Mutating a minibinder against a bacterial four helix bundle protein

The target was a bacterial four helix bundle protein.

Target sequence: MVWQKAHQFVLLVYRLTKMFPREEIYGLTVQFRRAAVSVAANIAEGFRKRGRADKLRFLNISQGSAEECRYYLILAKDLGYQTDPMAVALLDEVGRLLVAYAKGIARSTA

Starting binder sequence: GPTLAELKEMKREAQRSYARQLRALKRERDDILAQAGAVIAAGGPHSEVHRLFRQLVAAIGKIDALIDAYWRRIGDLEDRMAQ

Modelled complex:
Amino acid sequence: MVWQKAHQFVLLVYRLTKMFPREEIYGLTVQFRRAAVSVAANIAEGFRKRGRADKLRFLNISQGSAEECRYYLILAKDLGYQTDPMAVALLDEVGRLLVAYAKGIARSTA
Amino acid sequence: GPTLAELKEMKREAQRSYARQLRALKRERDDILAQAGAVIAAGGPHSEVHRLFRQLVAAIGKIDALIDAYWRRIGDLEDRMAQ
Repeated sequence: MVWQKAHQFVLLVYRLTKMFPREEIYGLTVQFRRAAVSVAANIAEGFRKRGRADKLRFLNISQGSAEECRYYLILAKDLGYQTDPMAVALLDEVGRLLVAYAKGIARSTA
Repeated sequence: GPTLAELKEMKREAQRSYARQLRALKRERDDILAQAGAVIAAGGPHSEVHRLFRQLVAAIGKIDALIDAYWRRIGDLEDRMAQ
């Protein structure tokens, strides 16, 4: 579930950033896309790892990338670029699912 | 090598140090974002917004590095405590 929602967010970010000015190709566009992909990629890495600490490492990095994406949405809005309220809603959902997943891993010691 | 009690104390120290460092790095990140917002609101030059944006990316990178290093250390300590 969480990976699928993160993947949907990646696709949305690519669609949104296509509308950004060309001067952002090597700035906000590339960094936003990198951060969005990092959310999904680190969920997948956390899923593949065996150890509790390794899983939490990747899940915490994924949560950091999701927060990074939130900052990029704020900057895009402040700069007057076209954004989508669904991007904020989907990111909030991914964040909630990440917190729940990380809590489940933290509790799995016994 | 260290005793179980010493390993537990090392883990507690790592946790406290991580919390302090993470708070400090998050403050740095938030300050840079606030500065960027202020420049944009004042109609400031795009070159300044780009400079602050690069600083924001670097600050976020420090946070990611801290998270990575911390959980690697916790994993090592927990493995040694289980031996």

All structures and binding outcomes described here were computed, not measured.

1. Leu56Phe + Ile60Phe was predicted to bind better than the starting design. On the binder's second helix, Leu56 had only grazed target Tyr72, whereas Phe56 lay against Tyr71 and Tyr72. Binder Phe60 kept isoleucine's contact with target Glu68 and added Glu67 and Tyr71. The rings probably covered this partly aromatic surface more fully, though neither mutation was tested alone. This variant became the current lead.

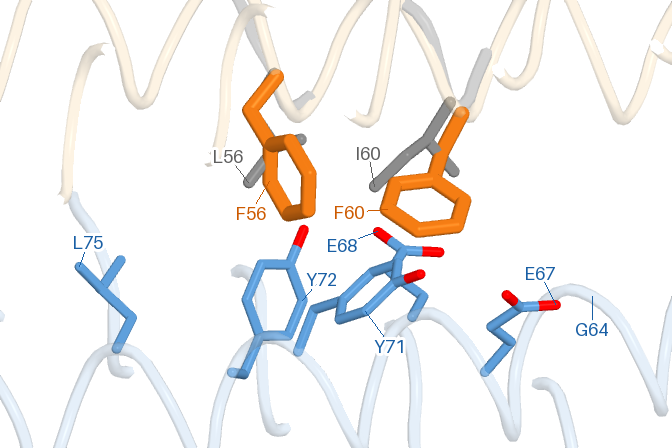
Leu56Phe + Ile60Phe, with old side chains in gray, new ones in orange, and target residues, including Glu67, Glu68, Tyr71 and Tyr72, in blue. Here and below, any dashes link polar atoms that lie close in one sampled model; only those that persist from model to model count as bonds in the text.

2. Val57Glu lowered predicted affinity relative to the current lead. Valine, on the second helix, had rested against target Gln31; glutamate kept that contact and added a hydrogen bond. The cost of partly burying a charge may have outweighed the new bond, and valine was retained.

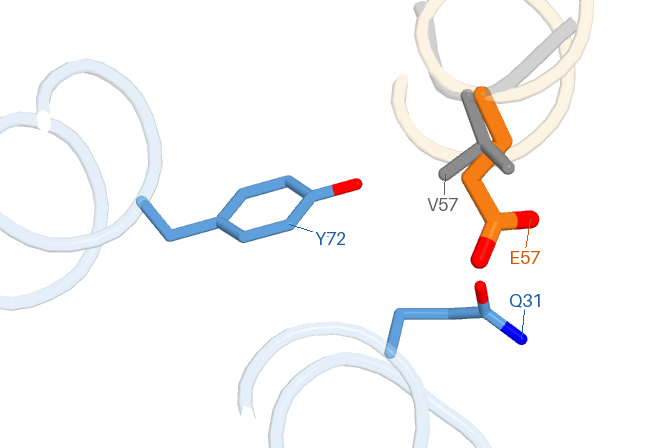
Val57Glu beside target Gln31 and Tyr72.

3. With Ile40Asp + Asp64Tyr + Trp71Pro, computed binding went down sharply, and the variant was dropped. In the current lead, binder Ile40 met target Asp78 and Leu79, binder Asp64 brushed target Ile61, and binder Trp71 nestled against target Ala53, Leu56, Arg57 and Asn60. The variant gave no reliable complex. Lost nonpolar packing and a helix disrupted by proline were both plausible causes.

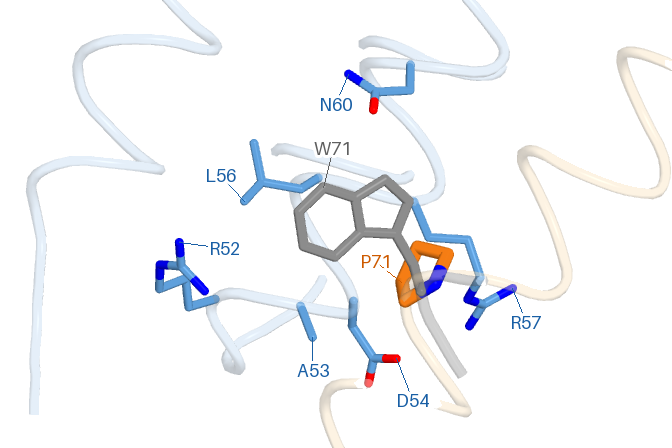
Trp71Pro laid onto the current lead's pose, near target Ala53, Leu56, Arg57 and Asn60.

4. Lys26Arg + Leu33Asp + Phe60Trp was predicted to impair binding severely. Binder Lys26 had scarcely reached target Glu67, but binder Leu33 and Phe60, one from each helix, had both pressed on target Tyr71. A charge or a larger ring might have disturbed that cluster, although the variant's placement was too uncertain to tell. The current lead stood.

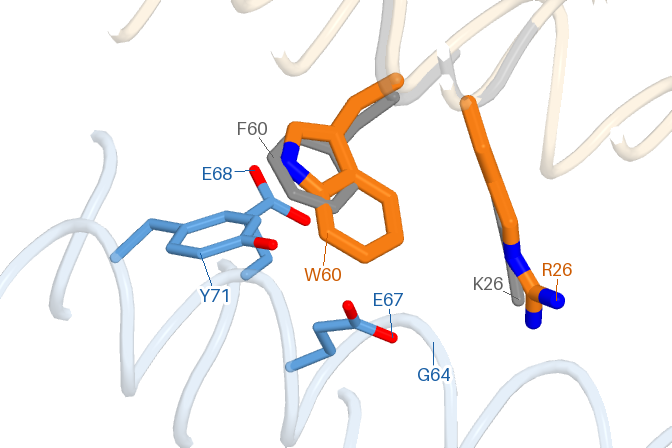
Lys26Arg + Phe60Trp overlaid on the current lead's pose, with target Gly64, Glu67, Glu68 and Tyr71.

5. Arg29Ala + Phe53Ala left predicted affinity about the same. Binder Arg29 had formed a salt bridge with target Glu67 and a hydrogen bond with Tyr71, while binder Phe53 had covered target Gly27, Leu28, Gln31, Tyr72 and Leu75. The alanines gave up nearly all of this, but binder His46 and His50 gained hydrogen bonds to target Glu24, perhaps compensating. Neither mutation was kept.

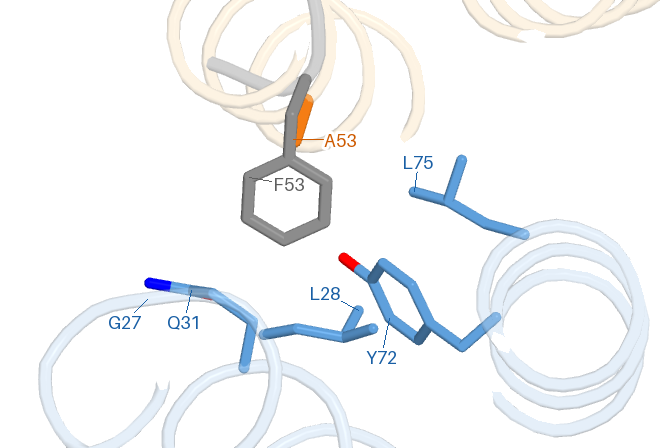
Phe53Ala among target Gly27, Leu28, Gln31, Tyr72 and Leu75.

6. Trp71Leu was predicted to bind far worse and was rejected. The tryptophan, late in the second helix, had spanned target Ala53, Leu56, Arg57 and Asn60 and hydrogen-bonded to Asn60. With leucine, no dependable binding pose emerged. Because this mutation stood alone, it suggested that the site needed more than hydrophobicity, probably the broad, flat indole ring.

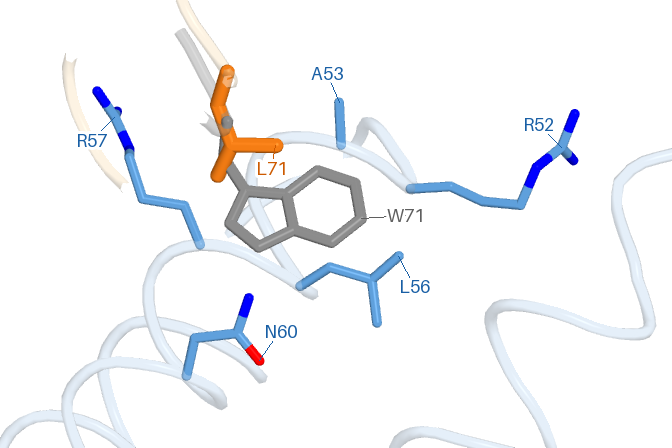
Trp71Leu facing target Ala53, Leu56, Arg57 and Asn60.

7. For Val57Gly + Trp71Phe + Glu78Tyr, predicted affinity was much lower. The mutations removed the side chain touching target Gln31, shrank the ring at binder position 71, and replaced the acid paired with target Arg52. Glycine may also have loosened the second helix. The complex was not modelled reliably, the effects could not be separated, and the current lead remained.

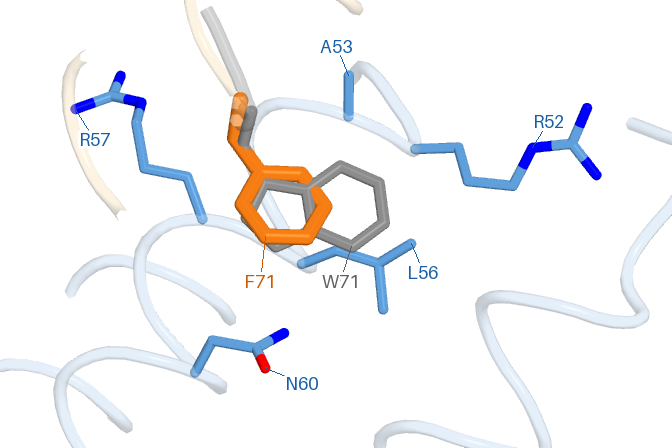
Trp71Phe near target Arg52, Ala53, Leu56, Arg57 and Asn60.

8. Computed binding went down with Asp30Met. On the first helix, aspartate had hydrogen-bonded to target Tyr71, whereas methionine only leaned against it. Binder Arg29 also lost its hydrogen bond to that tyrosine. The tyrosine's hydroxyl seemed to favor a polar partner here, and aspartate stayed.

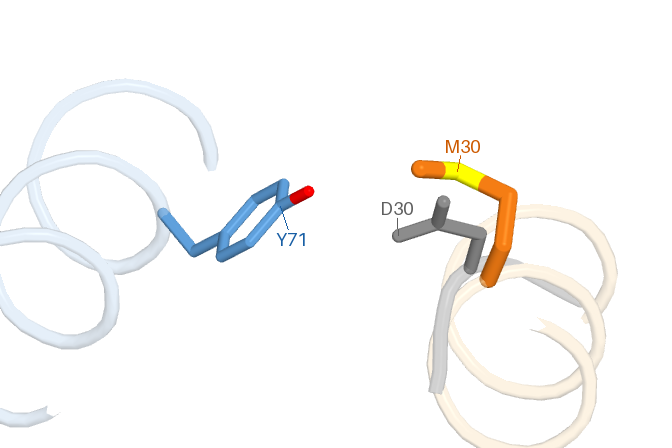
Asp30Met beside target Tyr71.

9. Phe53Leu was predicted to improve binding. Leucine, on the second helix, kept the contacts with target Gly27, Leu28 and Tyr72 but released Gln31 and Leu75. Binder His46 gained a hydrogen bond to target Glu23 and packing against Glu23 and Leu79, while binder Phe60 lost touch with target Glu67. The smaller side chain may have let this end of the helix settle while preserving some packing. This variant became the current lead.

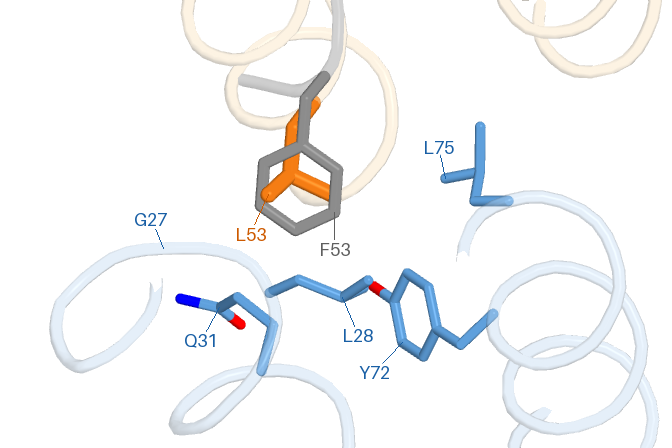
Phe53Leu among target Gly27, Leu28, Gln31, Tyr72 and Leu75.

10. Arg29Phe + His46Trp + Phe56Tyr sent computed binding steeply down and was discarded. Binder Arg29 had paired with target Glu67, binder His46 had hydrogen-bonded to target Glu23, and binder Phe56 had lain against target Tyr71 and Tyr72. Lost polar bonds or crowding could have been responsible, but there was no trustworthy pose to examine.

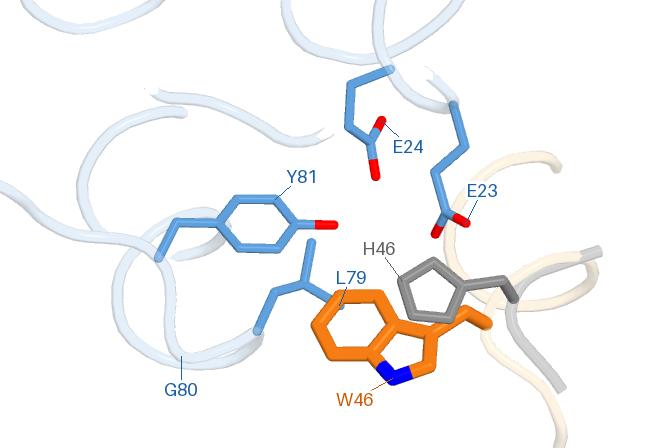
His46Trp placed on the current lead's pose, near target Glu23, Glu24, Leu79 and Tyr81.

11. The variant Arg29Glu + Val49Leu + Phe60Ala was predicted to bind much worse. It put an acid where binder Arg29 had paired with target Glu67, enlarged a side chain touching target Leu79, and removed the ring covering target Glu68 and Tyr71. Repulsion and a packing gap were possible explanations, though the new contacts could not be established. The current lead was unchanged.

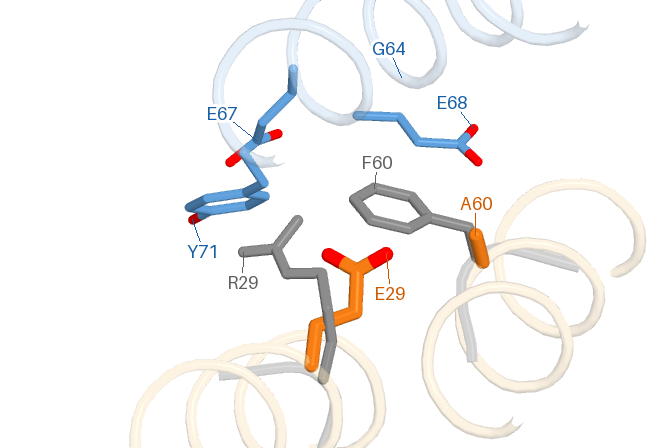
Arg29Glu + Phe60Ala laid onto the current lead's pose, with target Gly64, Glu67, Glu68 and Tyr71.

12. Predicted affinity was far lower with His50Glu + Trp71Thr, and the pair was set aside. Binder His50 had hydrogen-bonded to target Glu24, which glutamate might repel. Threonine was probably too small to replace tryptophan against target Ala53, Leu56 and Arg57, consistent with the result for leucine. The binder could not be placed with confidence.

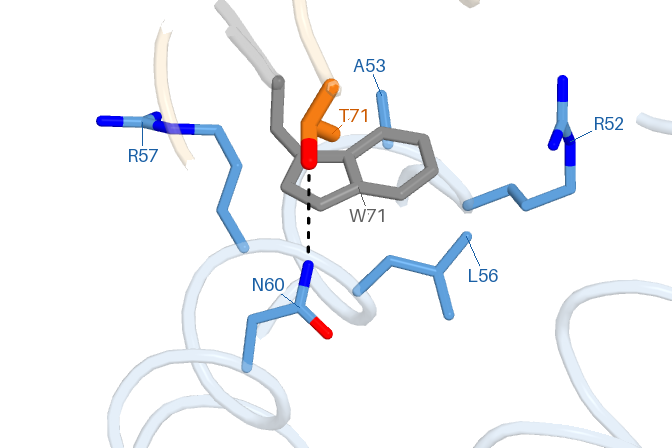
Trp71Thr facing target Ala53, Leu56, Arg57 and Asn60.

13. With Phe60Tyr + Arg72Gly, computed binding held roughly steady. Binder Tyr60 still touched target Glu68 but exchanged Tyr71 for Gly64. Glycine removed both packing and a like-charge encounter with target Arg57. Elsewhere, binder Lys26 gained a salt bridge to target Glu67, and binder His46 parted from target Leu79. Gains and losses may have cancelled, and neither mutation was adopted.

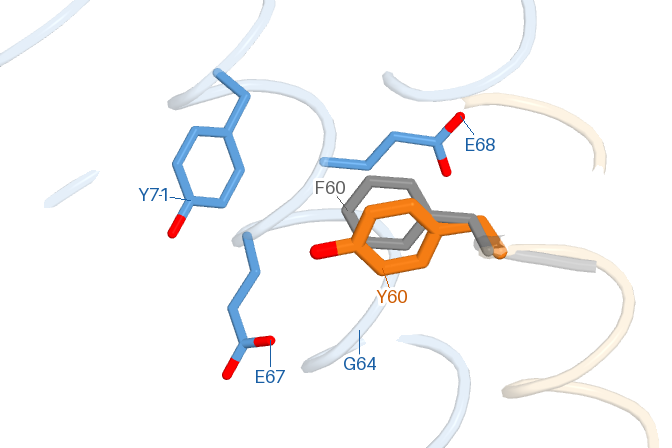
Phe60Tyr beside target Gly64, Glu67, Glu68 and Tyr71.

14. Arg29Pro + Phe56Leu + Asp64Lys gave higher predicted affinity. Binder Asp64 had only skimmed target Ile61; lysine packed against it, hydrogen-bonded to target Ser65 and formed a salt bridge with Glu68, despite lying near the target's positive Arg34. Binder Pro29 still touched target Tyr71 without the salt bridge to Glu67, and the restored binder Leu56 met target Tyr71 and Tyr72. Among other shifts, binder Phe60 regained target Glu67 and binder Trp71 lost its hydrogen bond to target Asn60. The charge reversal was a plausible source of the gain, but no variant isolated it. All three mutations passed into the current lead.

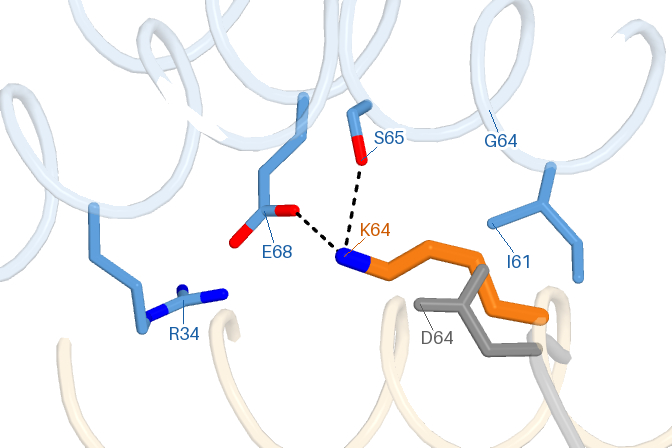
Asp64Lys among target Arg34, Ile61, Ser65 and Glu68.

15. His50Gln made little difference to predicted affinity. Glutamine preserved the hydrogen bond from the second helix to target Glu24 but lost histidine's packing against it, suggesting that this packing contributed little. The current lead kept histidine.

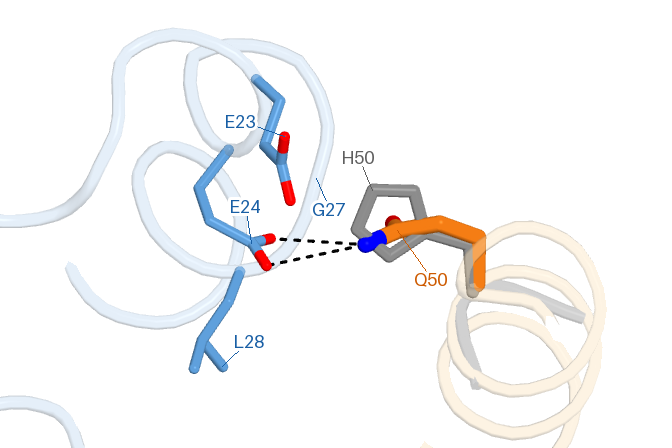
His50Gln near target Glu23, Glu24, Gly27 and Leu28.

16. Pro29Ile + Ala36Arg was predicted to impair binding. On the first helix, isoleucine touched target Tyr71 as proline had, while arginine firmed up alanine's slight contact with target Leu75 and added a salt bridge to Asp78. However, binder Asp30 lost its hydrogen bond to target Tyr71, and binder Leu33 withdrew from target Ile74 and Leu75. Those losses may have outweighed the additions, and the variant was not kept.

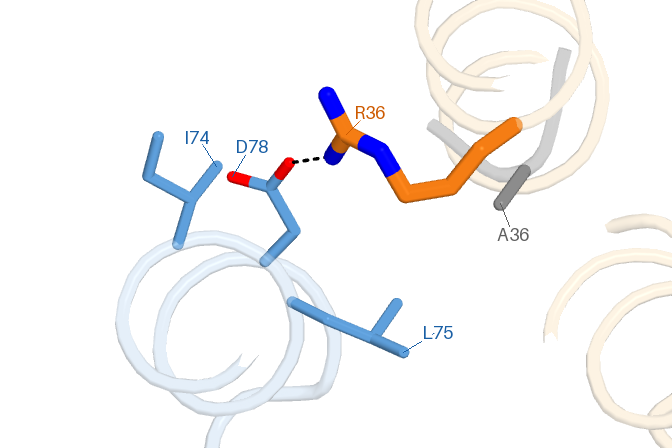
Ala36Arg beside target Ile74, Leu75 and Asp78.

17. Ile67His + Trp71Tyr + Glu78Leu was predicted to bind worse, leaving the current lead in place. Binder His67 gained a hydrogen bond to target Asn60 but lost isoleucine's contact with Ile61. Binder Tyr71 covered target Leu56, Arg57 and Asn60 without reaching Ala53, and binder Leu78 could not maintain the salt bridge to target Arg52. Any of these losses might have contributed.

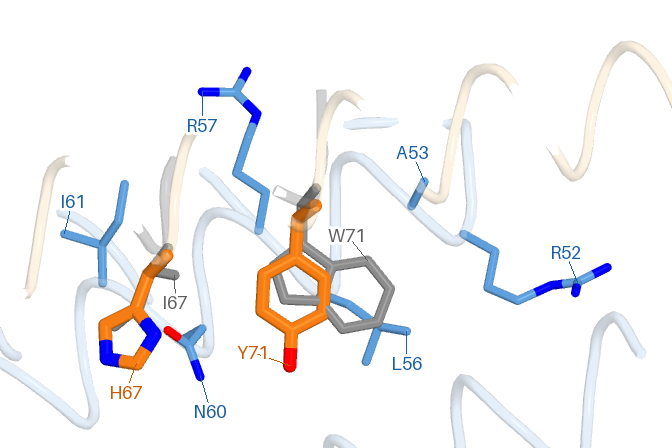
Ile67His + Trp71Tyr against target Ala53, Leu56, Arg57, Asn60 and Ile61.

The best design overall was variant 14, which differed from the start by Arg29Pro + Phe53Leu + Ile60Phe + Asp64Lys. Its predicted affinity was far higher than that of the starting design, and its interface was modelled with confidence.

Final binder sequence: GPTLAELKEMKREAQRSYARQLRALKREPDDILAQAGAVIAAGGPHSEVHRLLRQLVAAFGKIKALIDAYWRRIGDLEDRMAQ

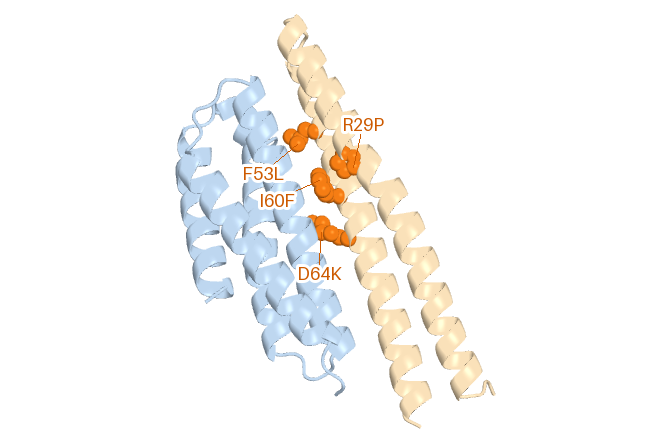
The final complex, with the target in pale blue, the binder in pale orange and the side chains that differ from the start as orange spheres.

The predictions favored a binder whose second helix supplied most of the interface. The clearest preference was for tryptophan at binder position 71, against target Ala53, Leu56 and Arg57. Every variant replacing it had lower predicted affinity, although only leucine was tested alone. Single mutations also supported leucine over phenylalanine at binder position 53, valine over glutamate at 57, and hydrogen-bonding aspartate over methionine at 30.

Around target Tyr71, the favored binder placed nonpolar Leu33 and Leu56 and an aromatic ring at position 60. It also matched charges, pairing binder Lys64, Asp68 and Glu78 with target Glu68, Arg57 and Arg52, respectively. Binder Ile40 and Val49 covered target Leu79, while binder positions 46 and 50 offered hydrogen bonds to the target's acidic Glu23 and Glu24 patch. These features rested mainly on modelled contacts and combined mutations, so their individual worth was less certain.

The predictions argued against shrinking binder Trp71, putting acids at nonpolar contact positions, or adding a polar bond at the expense of neighboring contacts.